# Recognition of an NYN domain-containing protein by a helical minibinder

The target was an NYN domain-containing protein from the Microgenomates group, possibly a single domain of the full protein.

Target sequence: METVQFTNMEKAKSKVYIDGANMFYTQKSLGWFIDFKKLRNFLEKKWDITGIKYYTGVKENDDKMASFLKYLDHLEIEPVTKPLKRIKNSGTLIYKSNFDVEMTMDILMERQSYDICILFSGDSDFHALVEKLHDFGKKIIVFSTRKMISWELKLDVNRYFFLEDLKDMIKKTSARRRSRVKLDIA

Starting binder, 66 residues: MNEDDKEADKILEDVKEIIVAIIKKNDYDIDADLGLIRKYFKREFPKISEEQLNKLLRRFVKAANQ

This is the structural model for those sequences.
Amino acid sequence: METVQFTNMEKAKSKVYIDGANMFYTQKSLGWFIDFKKLRNFLEKKWDITGIKYYTGVKENDDKMASFLKYLDHLEIEPVTKPLKRIKNSGTLIYKSNFDVEMTMDILMERQSYDICILFSGDSDFHALVEKLHDFGKKIIVFSTRKMISWELKLDVNRYFFLEDLKDMIKKTSARRRSRVKLDIA
Amino acid sequence: MNEDDKEADKILEDVKEIIVAIIKKNDYDIDADLGLIRKYFKREFPKISEEQLNKLLRRFVKAANQ
Repeated sequence: METVQFTNMEKAKSKVYIDGANMFYTQKSLGWFIDFKKLRNFLEKKWDITGIKYYTGVKENDDKMASFLKYLDHLEIEPVTKPLKRIKNSGTLIYKSNFDVEMTMDILMERQSYDICILFSGDSDFHALVEKLHDFGKKIIVFSTRKMISWELKLDVNRYFFLEDLKDMIKKTSARRRSRVKLDIA
Repeated sequence: MNEDDKEADKILEDVKEIIVAIIKKNDYDIDADLGLIRKYFKREFPKISEEQLNKLLRRFVKAANQ
């Protein structure tokens, strides 16, 4: 055993990658909304967070999304966006609008900035990424729901959390309490 | 070959099969995905030569078309 790292186990350097479409669908399935300030606080209590990226497609004239992304940016959660595009599949391979490539590239190229990759997605498309991260000596933690997490990820990730189990810590407060939190954060 | 050219080549070999598998599984437009890959390599390796970058991208195309 290498014993020269007596204190490196306190809070491992971790970077967070959030699939926004997955997160939106998750919140609809859960029936409650995540407070991203509370989510950031939860993560920072457990890990030394070096960055948080939130990946989402955007539509023209979506003022609510624009306001939400400004709010995330204020919380130091980096929005990574691209325009939503129509998908055609008429015998020719056509690009689908998702962030699997972008997230995979960011995770792999930024690997020197973390010891732990924290991934908010249960999509089995990331299974090969888990194996590669382990080859690089990195750990991966997945946040998802019981219904959405793939069995491949559950078997291979270092740890996983179910968002429904975190409700009391990360649920957005009622509308009356939200009115006290003014929008001047945008 | 400069240091960015060498490092980009190492990274390409580590990630190529993963990225190609994602592209094929999702029926992506390979030309649009090549533009994205080019952008990421230039961001990570700002001194990469255009010659090396084009060689790397051709290897993605070849792998994606097998």

The site was largely helical. On the target, nonpolar V101, M105, L108 and M109 lay among charged D100, E102, D106 and R111, and a second stretch contributed S124, D125, A128, L129, K132 and F136.

All structures and binding effects described here came from computational prediction, and none from experiment. Each mutant was compared with the reference, the best design up to that point. Residues belong to the binder unless identified as the target's.

## 1. I11→F/L36→I/E44→K

I11→F/L36→I/E44→K was a predicted gain for binding. In helix 1, I11 had touched only target M109, whereas the larger phenylalanine spanned target M105, L108 and M109. In helix 2, I36 kept contact with target E102 but lost target V101. K44 stayed against target M109 and formed a salt bridge with target D106, although it approached the like charge of target K53.

Nearby, D14 gained a salt bridge to target R111 and Y40 gained hydrogen bonds to the target backbone, while Y40 and F41 lost some packing. Fuller coverage of the nonpolar patch plausibly helped, but this comparison isolated no single mutation. The mutant became the reference.

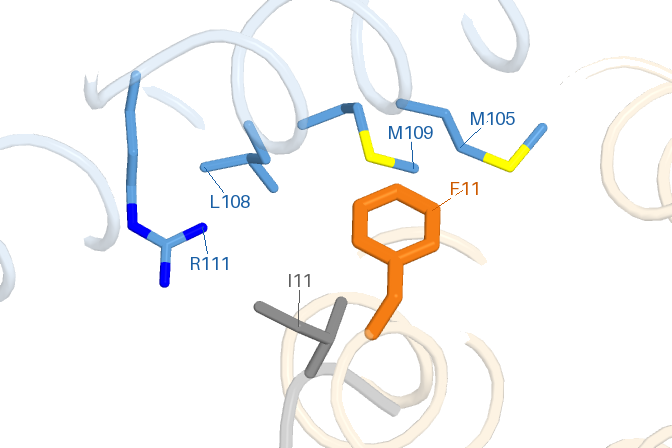
I11→F beside target M105, L108, M109 and R111, with the old side chain in gray, the new one in orange and target residues in blue. Dashes in these pictures mark polar contacts in a single prediction; the text counts only contacts that most of the models share.

## 2. D14→A/I18→K

Toward this target, D14→A/I18→K was modelled as a far worse binder than the reference. In helix 1, D14 had paired with target R111 and touched target F136, while I18 had rested against target K132. The mutant could not be placed reliably, so its contacts were unknown. A new positive charge near the target's lysine was a possible liability, though inseparable from the truncation at position 14. Neither mutation was kept.

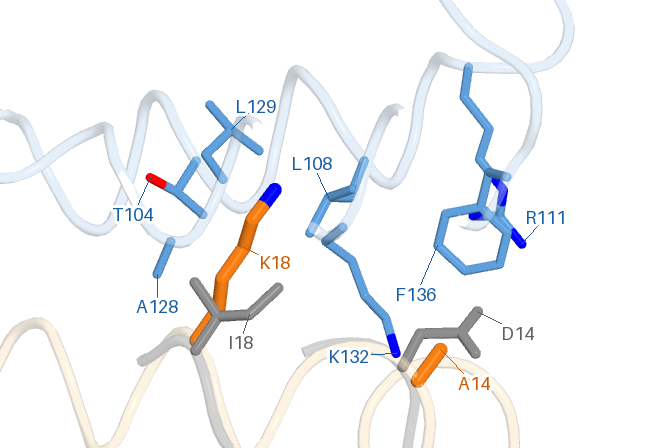
D14→A/I18→K laid onto the reference pose, with target residues including R111, A128, K132 and F136.

## 3. F11→Y/K39→D/F41→L

Set against the reference, F11→Y/K39→D/F41→L was predicted to bind more weakly. Y11 retained target M105 and M109 and hydrogen-bonded to the backbone of the former, but no longer reached target L108. In helix 2, position 39 had no stable contact before or after, and position 41 still only grazed target M105. The hydroxyl may have shifted the ring on its nonpolar patch, although the other mutations could have contributed. The reference stood.

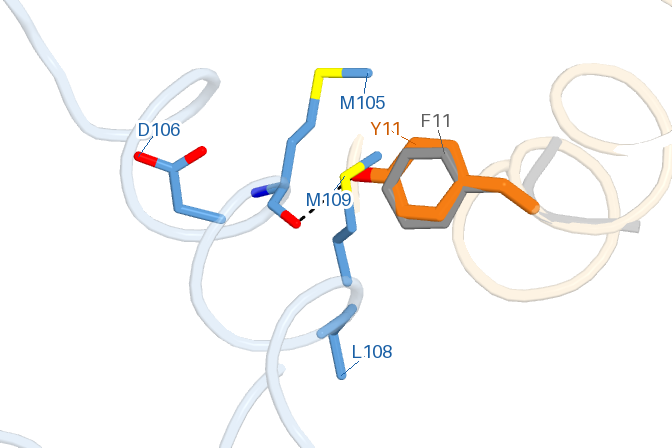
F11→Y with target M105, D106, L108 and M109.

## 4. F11→L

Were F11→L adopted, the target was expected to be held far more weakly. Phenylalanine had bridged target M105, L108 and M109, and with leucine no dependable bound arrangement emerged. This single substitution suggested that hydrophobicity alone was insufficient, and that the patch needed the reach and flat face of the ring. F11 was retained.

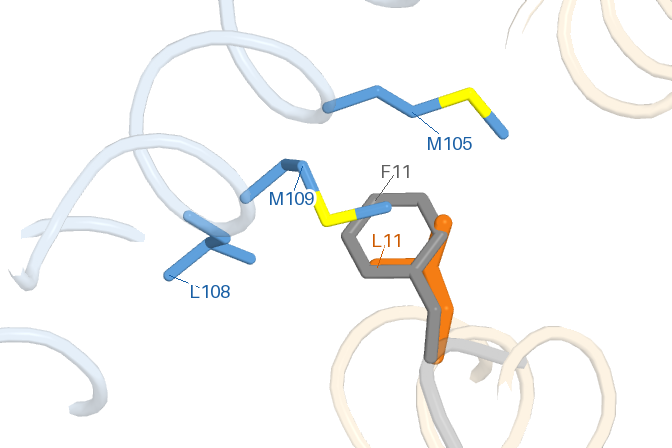
F11→L with target M105, L108 and M109.

## 5. K16→V/A64→L

The computed effect of K16→V/A64→L on affinity was negligible. Neither position 16 in helix 1 nor position 64 in helix 3 engaged the target steadily in either design. Elsewhere, F11 exchanged target M105 for target R111 and F136, D14 lost its salt bridge but touched target K132, and I22 lost target D100. These shifts brought no net advantage, and the reference was unchanged.

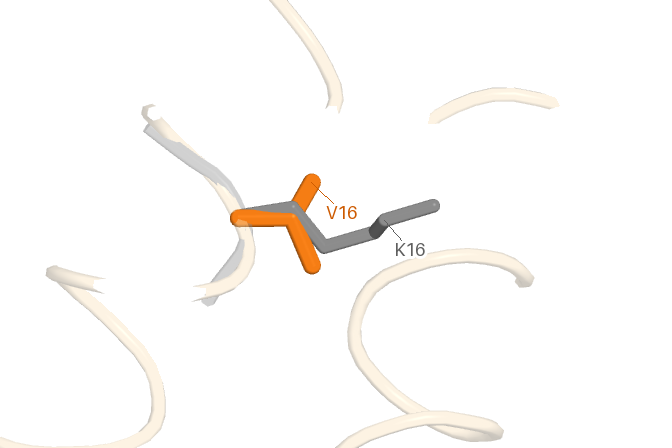
K16→V, with no target residue near enough to be drawn.

## 6. I36→L/Q52→G

Adding I36→L/Q52→G to the binder was predicted to tighten binding. The restored leucine lay against target E102, just as isoleucine had, and position 52 in helix 3 made no lasting contact as either residue. The contacts did not explain the gain. Leucine generally suits a helix better than β-branched isoleucine, but the two mutations were not tested apart. Both entered the reference.

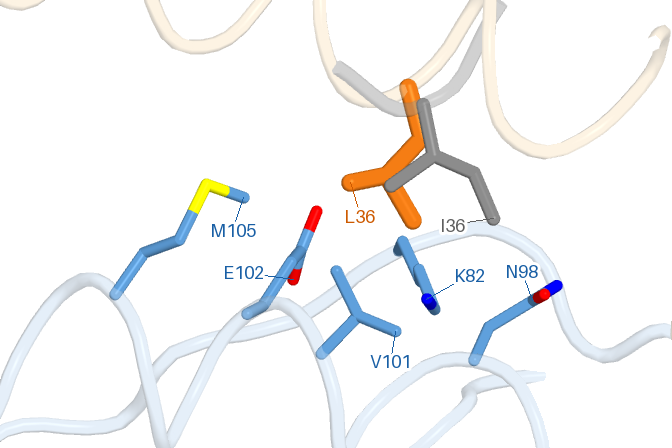
I36→L with target K82, N98, V101, E102 and M105.

## 7. K44→I

K44→I was a large loss for predicted binding. K44 had leaned on target M109, near the positive charge of target K53. Although isoleucine removed that potential repulsion, the mutant had no well-defined position on the target. A long, flexible chain with a polar tip may have suited this spot better than a short, branched one. K44 stayed.

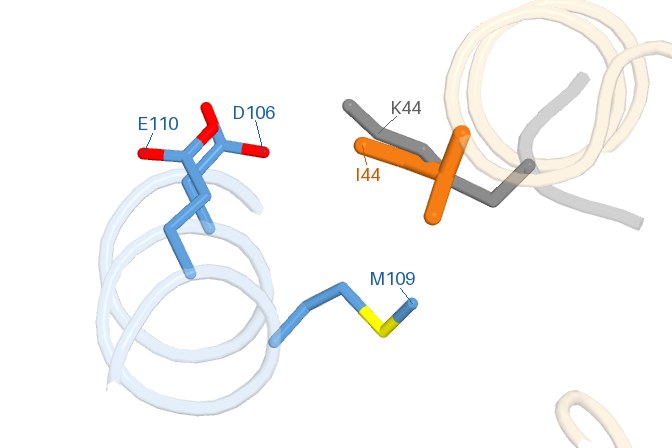
K44→I with target D106, M109 and E110.

## 8. D33→V

For this target, the D33→V mutant was computed to be a far better binder than the reference. Position 33, in helix 2, had no persistent target contact as either aspartate or valine, and the differences appeared elsewhere. K25 came to rest against target S124, and loop residue Y28 gained packing and a hydrogen bond with target D100. K44 was no longer close to target K53, while I19 lost target T104.

The effect was presumably indirect. Valine may have steadied the binder's fold, or removing a negative charge may have eased the approach to an acidic surface. This mutant became the reference.

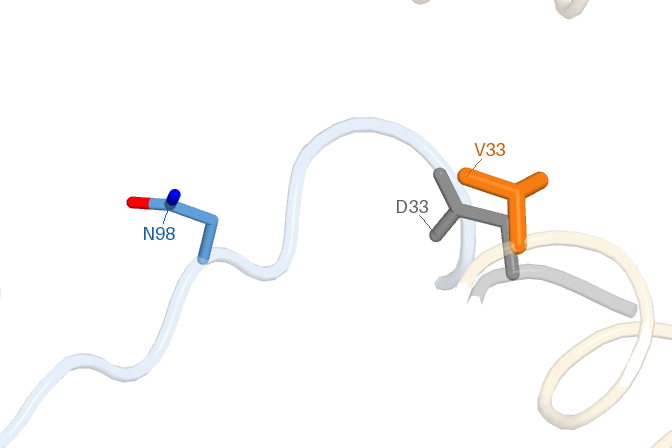
D33→V with target N98.

## 9. E13→Y/Y28→D

Compared with the reference, E13→Y/Y28→D bound more weakly in the prediction. E13 in helix 1 had only brushed target K132, and Y13 found no steady partner. D28 lost both the hydrogen bond and the packing that tyrosine had made with target D100. The loop mutation seemed the likelier cause, since a short acidic side chain is a poor match for another carboxylate, but it was not isolated. Both mutations were dropped.

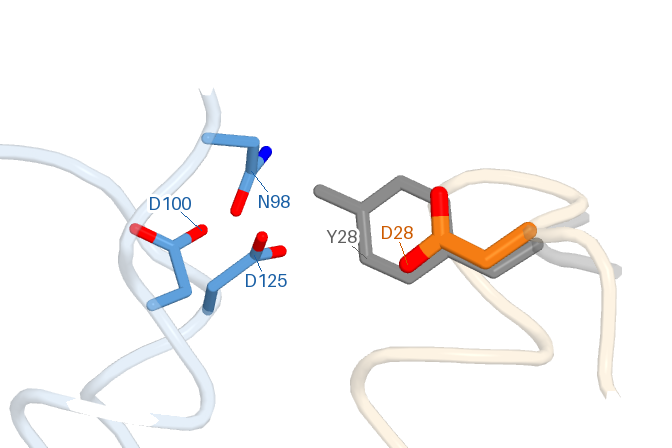
Y28→D with target N98, D100 and D125.

## 10. F11→I/L36→K

With F11→I/L36→K in place, the expected hold on the target was far weaker. I11 reached only target M109, giving up target M105 and L108. Where leucine had simply touched target E102, K36 formed a salt bridge with it and a hydrogen bond to the backbone of target N98, but also came near positively charged target K82.

Y40 and F41 gained packing, and K44 paired with target D106. These additions apparently failed to offset the missing ring, the repulsion, or both. The reference was kept.

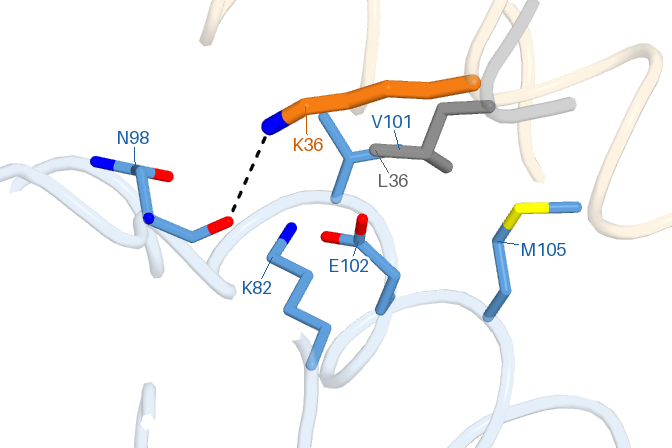
L36→K with target K82, N98, V101, E102 and M105.

## 11. I19→K

The modelled effect of I19→K on affinity was strongly detrimental. I19, in helix 1, had nestled against target V101 and M105, and the lysine mutant gave no reliable complex. Burying a charge between these nonpolar side chains would probably have stripped it of water without supplying a partner. I19 was retained.

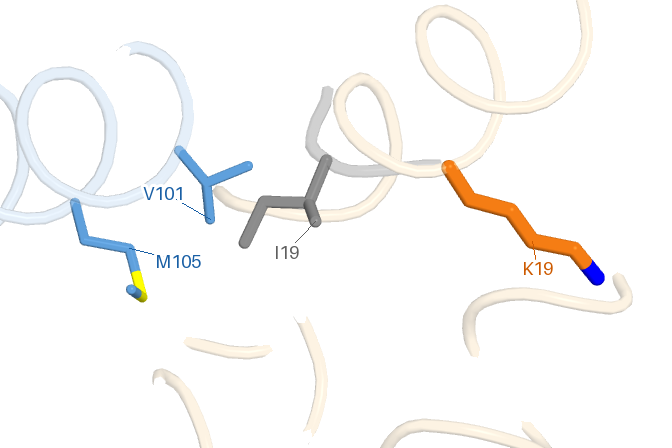
I19→K laid onto the reference pose, with target V101 and M105.

## 12. K44→L

Introducing K44→L was expected to weaken binding. Leucine preserved the contact with target M109. Elsewhere, D14 and L36 gained packing and R43 formed a salt bridge with target D106, while K25 lost its packing against target S124 and Y40 lost its hydrogen bond to the backbone of target D106.

This mixed exchange gave no clear explanation. With two aliphatic replacements now disfavored, however, lysine appeared to offer something beyond nonpolar contact, and it was kept.

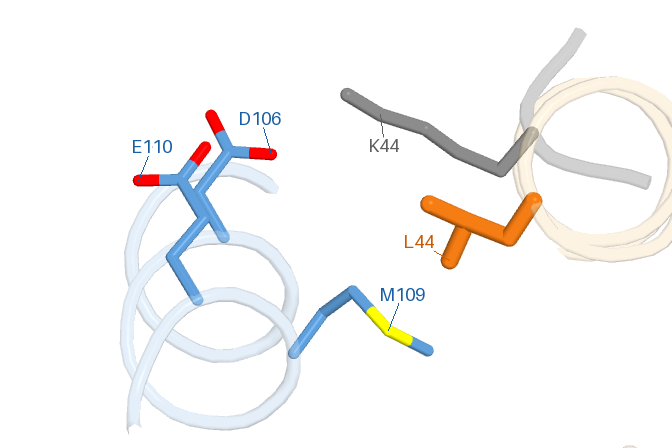
K44→L with target D106, M109 and E110.

## 13. D14→W

D14→W was essentially neutral for predicted binding. Tryptophan replaced the salt bridge to target R111 with packing against the same residue, and maintained contact with target F136. K25 meanwhile traded its packing against target S124 for a salt bridge with target D123. An indole can lie favorably against arginine, which may have compensated for the lost charge pair. The reference kept D14.

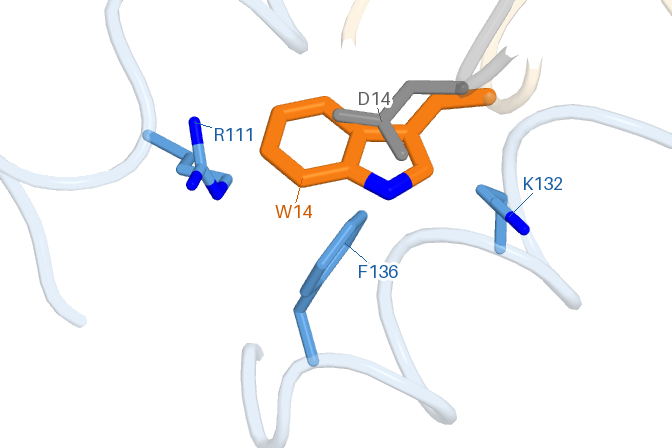
D14→W with target R111, K132 and F136.

## 14. F41→G

As a partner for the target, the F41→G mutant was predicted to be worse than the reference. F41 had made only glancing contact with target M105, and glycine made no steady contact. So small a change at the interface hardly accounted for the result. The ring may have supported the binder's own packing, or glycine may have loosened helix 2. F41 remained.

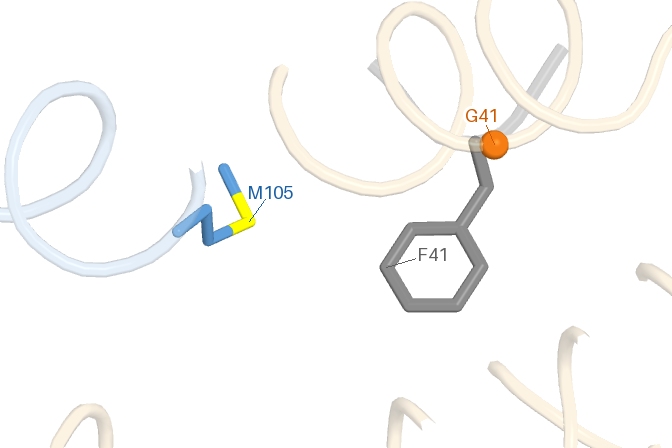
F41→G with target M105.

## 15. F11→I/K25→I/L36→Y

Next to the reference, F11→I/K25→I/L36→Y showed far weaker computed binding. F11 had covered target M105, L108 and M109, and L36 had met target E102. K25, in helix 1, had hydrogen-bonded to target S124 and lain along it and target D125. The mutant's placement was too uncertain to assign new contacts. Loss of F11 fitted the earlier results at that position, but the shares of the other two mutations were unknown. None was carried forward.

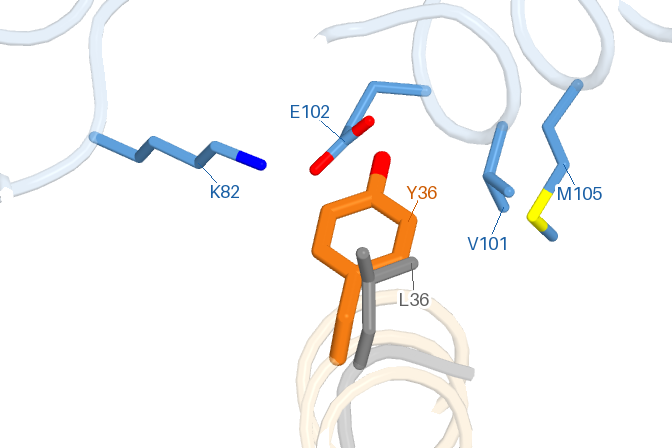
L36→Y with target K82, V101, E102 and M105.

## 16. V15→I/I19→L/N26→L

Adopting V15→I/I19→L/N26→L was predicted to loosen the hold on the target greatly. All three positions lay in helix 1. I15 added target M105 to its contact with target L108, and L19 added target T104 to target V101 and M105. L26 touched target D125 but could not supply asparagine's hydrogen bond, and Y28 shifted its packing from target D100 to target V101.

A carboxylate covered without a polar partner, or crowding by the reshaped aliphatic residues, may have outweighed the extra contacts. The mutant was set aside.

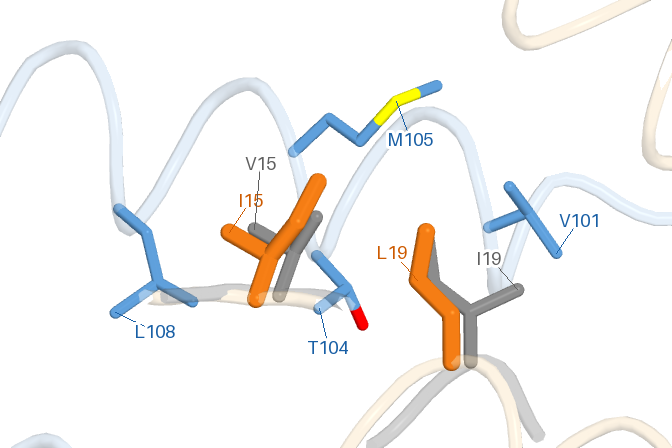
V15→I/I19→L with target V101, T104, M105 and L108.

## What the target favored

The best design was mutant 8, with predicted binding far better than that of the start. It carried I11→F/D33→V/E44→K/Q52→G, position 36 having returned to leucine.

Final sequence: MNEDDKEADKFLEDVKEIIVAIIKKNDYDIDAVLGLIRKYFKRKFPKISEEGLNKLLRRFVKAANQ

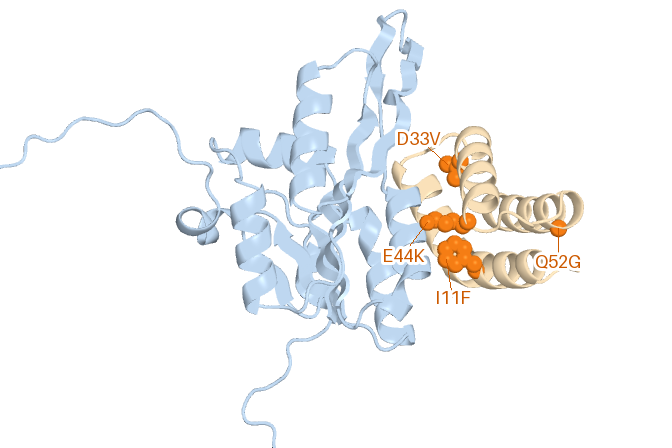
The final complex, with the target in pale blue, the binder in pale orange and the side chains that differ from the start as orange spheres.

The predictions favored a nonpolar face on helix 1. Phenylalanine at position 11 covered target M105, L108 and M109, followed by V15 on target L108, I18 on target T104, A128, L129 and K132, I19 on target V101 and M105, and I22 on target D100 and V101. Hydrogen-bonding side chains bordered this face: K25, N26, Y28 and Y40 met target S124, D125, D100 and D106, respectively. L36 lay against target E102, and K44 and F45 against target M109. Valine was preferred to aspartate at position 33, and phenylalanine to glycine at 41, despite little or no direct contact. Position 14 accepted either aspartate or tryptophan.

The predictions argued against an aliphatic residue at position 11, lysine at 19, and isoleucine or leucine at 44. Less certainly, because they came with other mutations, tyrosine at 11, lysine at 18, lysine or tyrosine at 36, and removal of the hydrogen bonds at 25, 26 and 28 were also disfavored.